Mutating a minibinder against the UPF0102 protein EQM14_07320

The target, a UPF0102 protein from Bacillota or possibly one domain of it: MNNGLGPLGETYAAEYLRKQGFQILERNYRSRFGEIDIIAENGQYIVFAEVKTRRASSLAEPEEAVTPGKQKKIAKTALLYLQKHPTRLQPRFDVIGIVAAGTGSAVQSLRHVKDAFSYPSYY

The starting binder: MKTRRELIEELVEKFKGKKPSVKELYKAAKESAKENFGKKFDPKSEKDKSFVFQLLIGLVARLTVRQ

The two are predicted to dock like this:
């Protein structure tokens, strides 16, 4: 299955995060509410990351922001994780977008959106 | 008016050593946000619900929470 795209993207994202100084705590962490692709920490943040991967040759829809419904699922799953693993680190929700080459395993680009859906909504 | 971080620090101090439940923390986060924003706080808006959720997540990260 050439559609090993998800695992390719997640593996690449995890290595990227390691190079950025993060330690990977979990991959594909599941709860009754949903799933978080990567949980990672550094000295300041514990990051709950959604990985979005597509091929450069794909006519699939463009990379898009995490929908409000998915954000809620990720947030609820993160809450369950934090109840079991208290930390002084600041929680943060990131998106890592990856464009793989049209064929093979090469990655053409990676975009890391930090704080992709923390709510700045304020009065 | 206080920031999200300031509200979290206040609530962490309030519950330090008390092992609150998630439900108690959620209630406290809502009350804190309402007090902070007053008339502008709308508990039914997506933006204000998300702000309360961010307070809750910050609190759960910092406190020992009763299952």

The site comprised a target helix carrying A75, L79, L82 and Q83, a loop and strand from P86 to F93, and a tail bearing Y119, Y122 and Y123. The binder met it mainly through its third helix, with F53, L56, I57, V60 and A61 along the target helix and R62 beside target R88. All structures and outcomes here came from a prediction model, and real binding may differ. Each mutant was built on, and compared with, the best design so far, called the reference.

1. Changing F to L at position 51 and V to S at position 60 reduced predicted binding. Binder F51 had only grazed target Y119, whereas V60 had rested against L79, L82 and Q83. The mutant could not be placed reliably, perhaps because a small polar serine covered that largely greasy patch poorly.

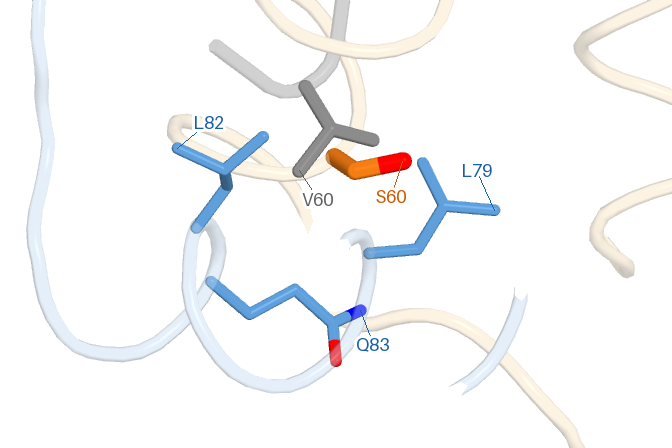
V to S at position 60 near target L79, L82 and Q83, with the old side chain gray, the new one orange and target residues blue. In every panel, a dashed line is a polar contact in that particular model; the discussion ignores those that don't recur across predictions.

2. With G to S at position 58 and L to G at position 63, the mutant came out far ahead in the prediction and became the reference. Neither position had made a steady contact. Now S58 hydrogen-bonded to target Q90, G63 brushed P86, and the binder shifted, bringing its F53 against target P120. The new bond or a more flexible loop could have contributed.

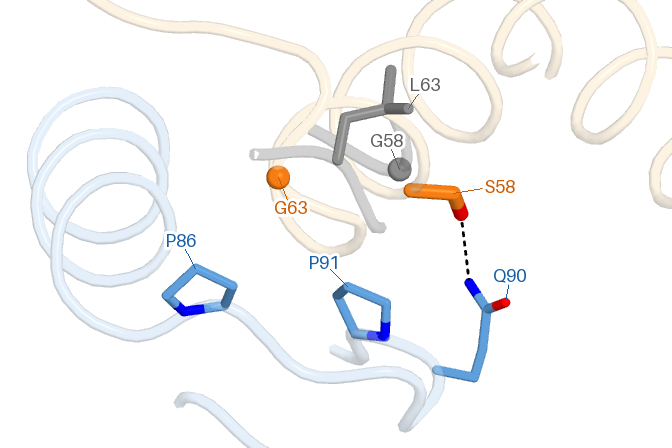
G to S at position 58 and L to G at position 63, with target P86, Q90 and P91.

3. V to N at position 22, with Q to S at position 54, ranked worse. Binder residue 22 touched the target only lightly either way, but the shorter S54 lost glutamine's hydrogen bond to target Q90. That loss may have mattered, and a new salt bridge from binder E9 to target R88 did not rescue the mutant.

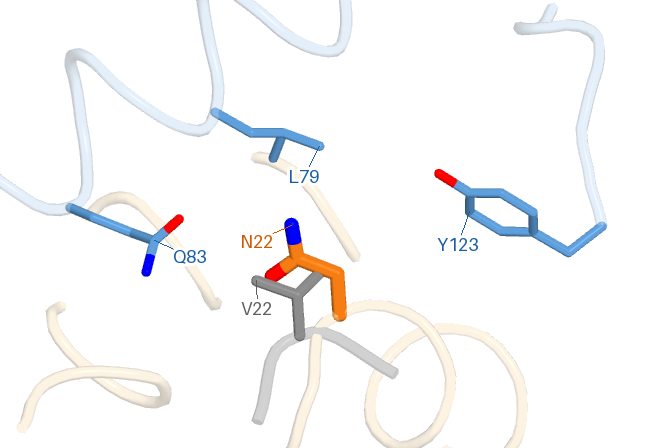
V to N at position 22, with target L79, Q83 and Y123.

4. Predicted affinity was much lower after S to H at position 58 and R to D at position 62. Binder S58 had bonded to target Q90, and R62 had lain against R88 despite their shared positive charge. Aspartate might have seemed a natural partner for R88, but the model found no dependable pose, leaving the cause open.

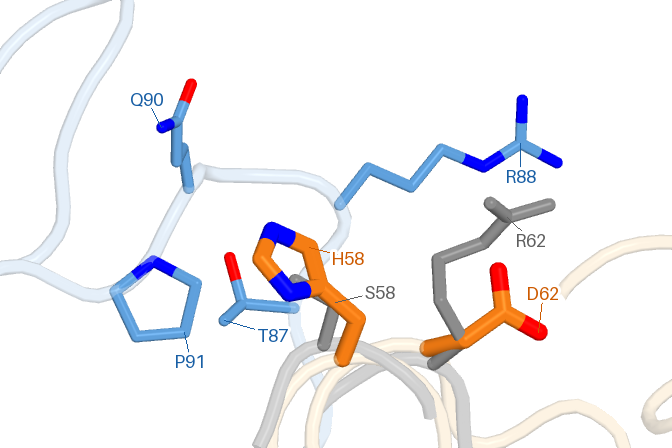
S to H at position 58 and R to D at position 62, with target T87, R88, Q90 and P91.

5. E to G at position 9 and V to Y at position 60 were together expected to hurt badly. Binder E9 had just reached target R88, while V60 had sat against L79, L82 and Q83. The new pose was too uncertain to read. Glycine may have weakened the binder's first helix, or tyrosine may have been too bulky.

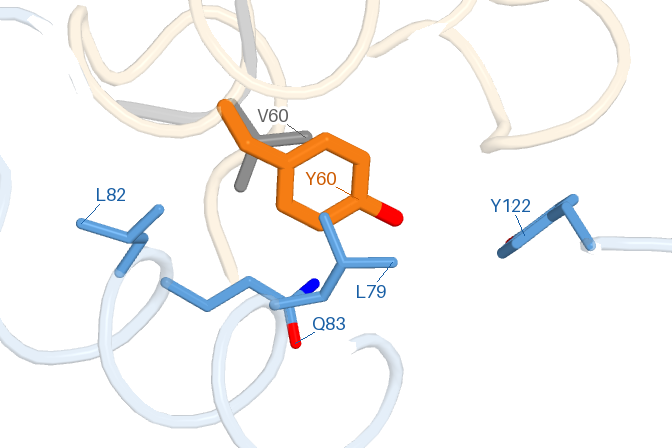
V to Y at position 60, with target L79, L82, Q83 and Y122.

6. The mutant with E to Y at position 9 and Q to I at position 67 came out behind in the prediction. Binder Y9 lost the faint touch on target R88. I67, where glutamine had only skimmed target Q83, gained contact with L79 and a backbone hydrogen bond to Q83. Those gains left the result unexplained, though removing an acid near R88 may have cost something.

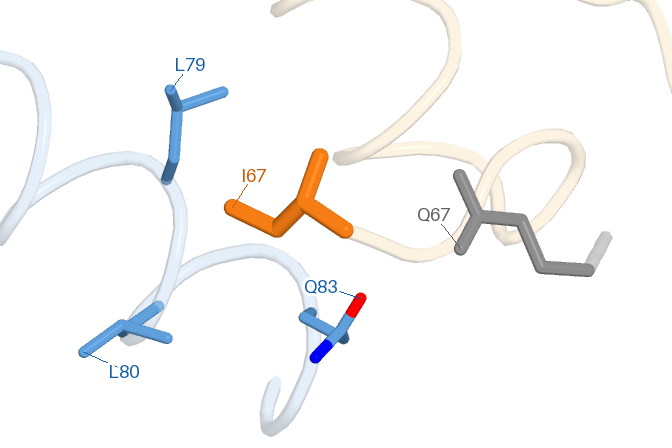
Q to I at position 67, with target L79, L80 and Q83 and the old binder laid onto the new pose.

7. I to V at position 57, paired with R to Y at position 62, lowered predicted affinity. Binder I57 had reached target L79, L82, P91 and F93, but valine, a carbon shorter, kept only P91. Since Y62 still lay against target R88 and added T87, an underfilled hydrophobic pocket seemed the likelier cause.

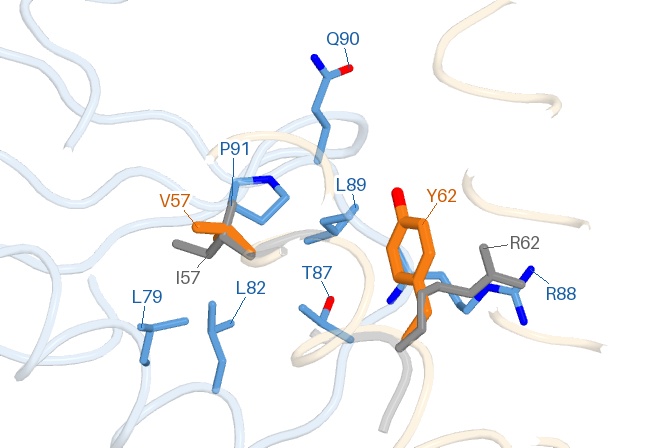
I to V at position 57 and R to Y at position 62, with target L79, L82, R88 and P91.

8. V to I at position 60, on its own, ranked worse. Isoleucine met the same target residues as valine, L79, L82 and Q83, and binder L56 picked up target Y122. The contacts showed no obvious defect, so perhaps the position had little room for an extra carbon.

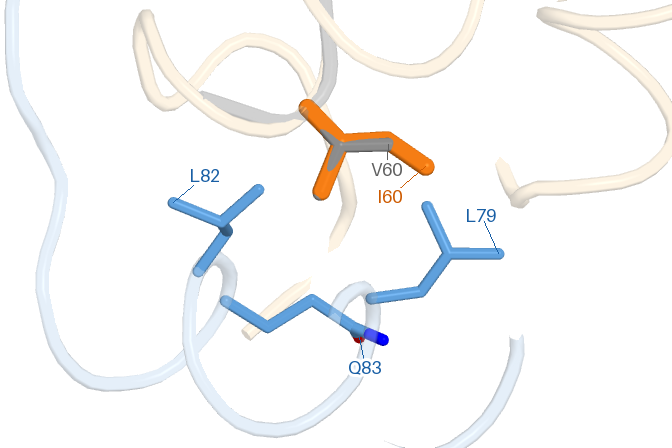
V to I at position 60, with target L79, L82 and Q83.

9. L to F at position 56 and I to F at position 57 left predicted binding about unchanged, and the reference stayed. Binder residue 56 traded target Y123 for L79, while F57 kept isoleucine's partners and added A75 and A78. However, binder V60 lost target L82 and Q83, so the rings may have displaced as much as they added.

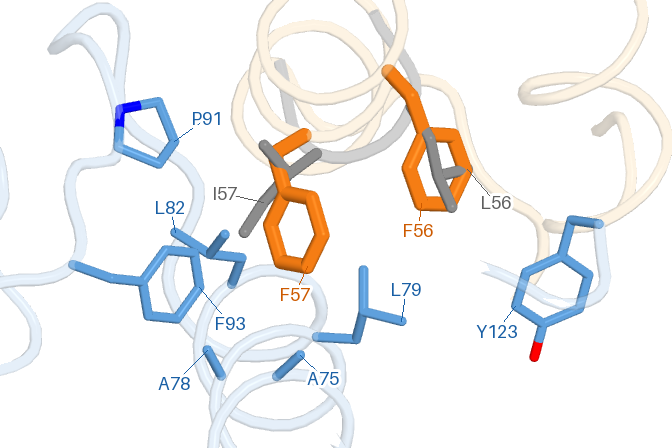
L to F at position 56 and I to F at position 57, with target A75, A78, L79, F93 and Y123.

10. A lone change of R to E at position 62 sharply reduced predicted binding. Glutamate stayed against target R88 and replaced the like-charge pairing with a salt bridge, so the contacts did not explain the drop. With the earlier aspartate mutant, it suggested that this position disfavored acids, however attractive the charge match looked.

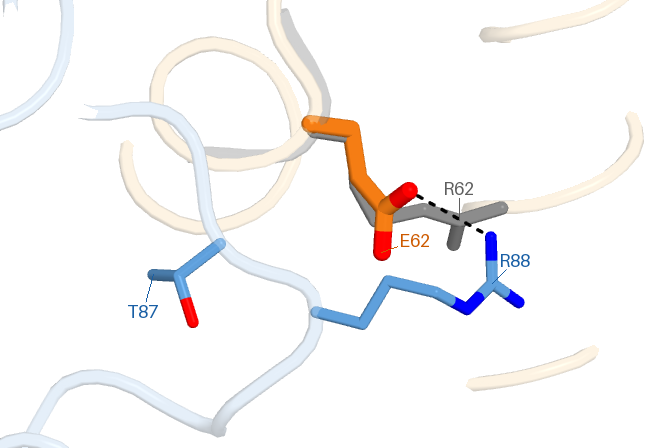
R to E at position 62, with target T87 and R88.

11. Combining L to M at position 56 with V to Y at position 60 was expected to hurt. Binder M56 kept target Y123, and Y60 kept valine's partners while adding a hydrogen bond to the L79 backbone. Binder F53, though, lost target A75 and gained Y123, hinting that the larger residue at 60 had nudged the helix.

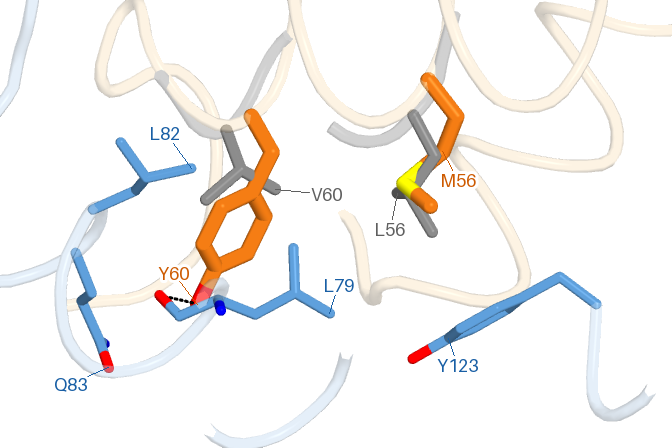
L to M at position 56 and V to Y at position 60, with target L79, L82, Q83 and Y123.

12. Predicted affinity fell with R to Q at position 4 and V to E at position 65. Binder R4 had hydrogen-bonded to target Q90, which the shorter glutamine scarcely reached. E65 kept valine's contact with target Q83 and added a hydrogen bond, apparently too little to compensate.

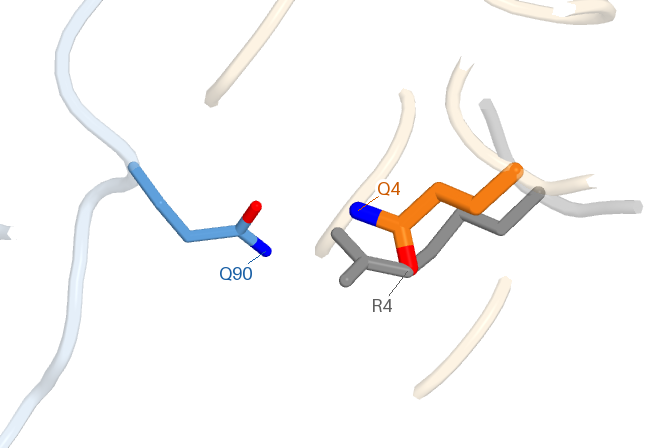
R to Q at position 4, with target Q90.

13. V to L at position 22 and L to F at position 56 improved predicted binding, and both were carried forward. Binder residue 22 still only brushed target Q83 and Y123. F56 held Y123 and also reached L79, while binder E9 formed a salt bridge with target R88 and V60 lost L82. A ring spanning the target's helix and tail was a plausible benefit, this time with I57 beside it.

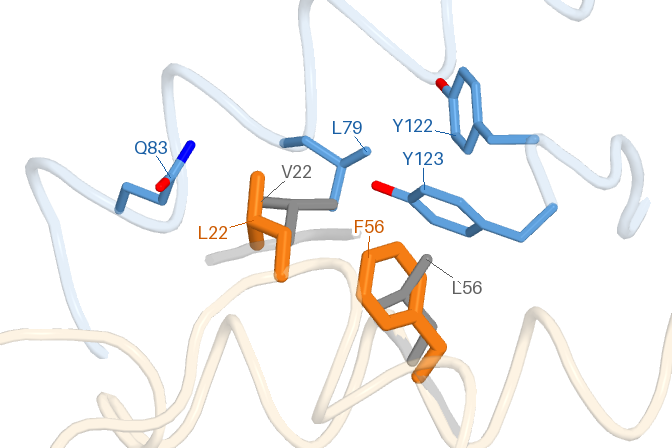
V to L at position 22 and L to F at position 56, with target L79, Q83, Y122 and Y123.

14. Next, Y to I at position 26 and F to L at position 56 ranked worse. Binder residue 26 moved from target Y123 to Y122, and residue 56 gave up L79 and Y123 for a faint touch on Y122. The tail's tyrosines seemed to prefer broad aromatic partners, although the two mutations were not separated.

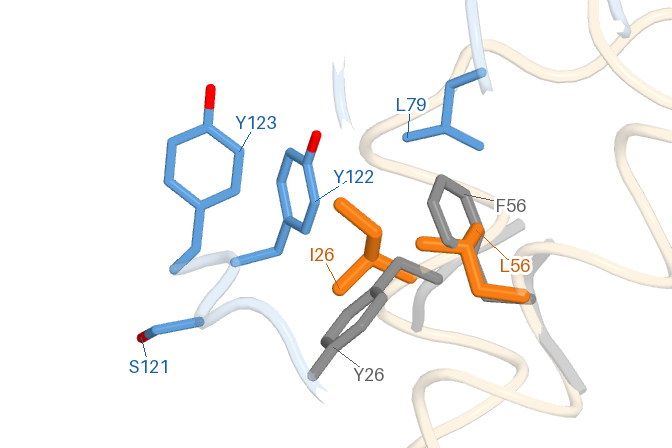
Y to I at position 26 and F to L at position 56, with target L79, Y122 and Y123.

15. E to R at position 46 with F to M at position 53 came out far behind in the prediction. Binder R46 lost a light contact with target Y119. M53 kept Y119 and P120 but exchanged F93 for S121. The pose shifted, drawing binder R5 toward target Q44, Y45 and Q90 and breaking E9's salt bridge. The ring at 53 may have been an anchor that flexible methionine could not replace.

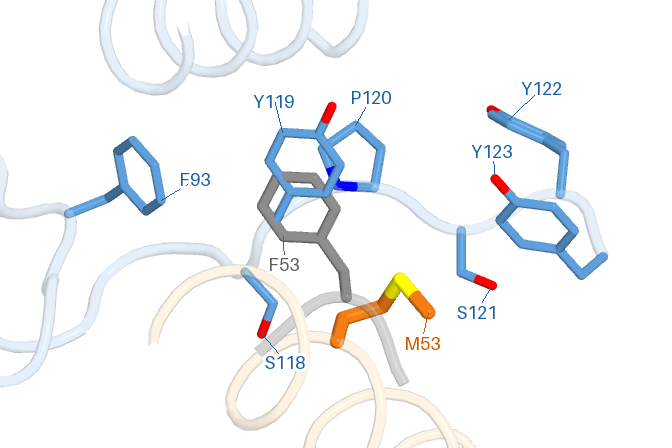
F to M at position 53, with target F93, Y119, P120 and S121.

16. With L to A at position 25 and S to W at position 58, predicted affinity was higher, and this mutant became the reference. Binder residue 25 had no steady target contact before or after. W58 gave up serine's bond to target Q90, but lay across L89, Q90 and P91 and hydrogen-bonded to the backbone of R88 and L89. That broad contact probably outweighed losses at target P120 and Q83, though alanine could have contributed indirectly.

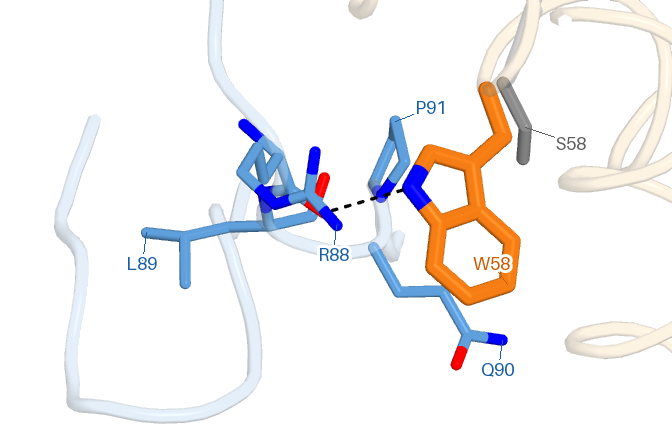
S to W at position 58, with target R88, L89, Q90 and P91.

17. E to N at position 9 and W to F at position 58 reduced predicted binding. Neutral N9 lost the salt bridge to target R88. F58 still covered target R88 through P91, but without tryptophan's ring NH it made no backbone hydrogen bonds. Either polar loss could have been responsible.

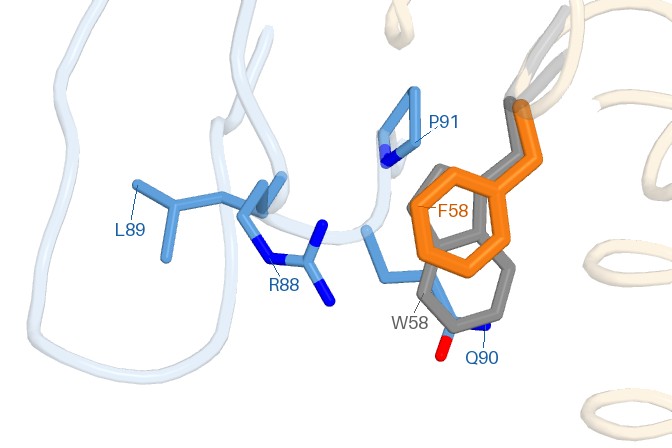
W to F at position 58, with target R88, L89, Q90 and P91.

18. L to Y at position 22, alone, ranked better and was kept. Leucine had merely skimmed target Q83 and Y123, whereas tyrosine settled against L79 and Q83 and hydrogen-bonded to Q83. Binder Y26 also gained target Y122, and V65 a backbone bond to Q83. Tyrosine evidently had the reach that valine, asparagine and leucine lacked.

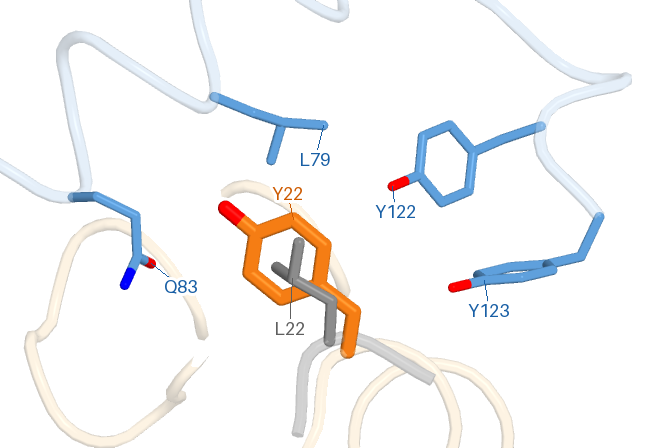
L to Y at position 22, with target L79, Q83, Y122 and Y123.

19. F to R at position 53 and G to S at position 63 were expected to hurt greatly. Binder F53 had nestled among target A75, F93, Y119 and Y122, while G63 had only grazed P86. No reliable pose emerged. Putting a charge into that aromatic cluster was a likely cause, though losing glycine's flexibility may also have mattered.

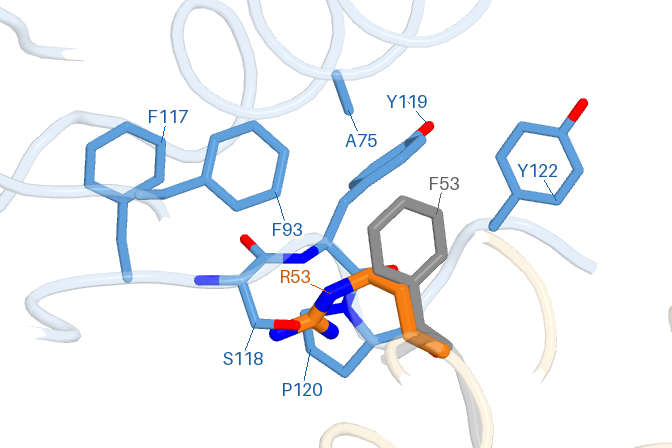
F to R at position 53, with target A75, F93, Y119 and Y122 and the mutant laid onto the earlier design's pose.

The best design was mutant 18, which ranked far better than the start and had a confidently predicted interface. It carried Y22, A25, F56, W58 and G63.

Its sequence: MKTRRELIEELVEKFKGKKPSYKEAYKAAKESAKENFGKKFDPKSEKDKSFVFQLFIWLVARGTVRQ

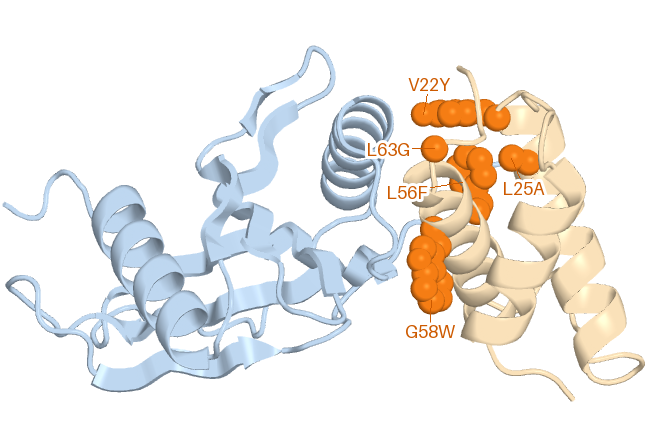
The final complex, with the target pale blue, the binder pale orange and side chains that differ from the start as orange spheres.

So what did this target want? The predictions favored a hydrophobic face on the binder's third helix: phenylalanine at 53 by target F93 and the tail, phenylalanine at 56 beside L79, and a residue at least as large as isoleucine at 57 against L82, P91 and F93. They favored compact valine at 60, with A61 lying against target L82 and bonding backbone to backbone with T87.

Around that core, they favored rings that could also donate hydrogen bonds, namely tryptophan at 58 for the target's R88 and L89 backbone and tyrosine at 22 for Q83. Binder Y26 covered the tail's tyrosines, E9 paired with target R88, and G63 was retained, though the separate worth of each remained uncertain.

The predictions argued against replacing the ring at 53, shrinking 57, making 60 larger or polar, and putting an acid at 62, where arginine fared best despite its like-charged neighbor. An added salt bridge or hydrogen bond did not by itself ensure better predicted binding.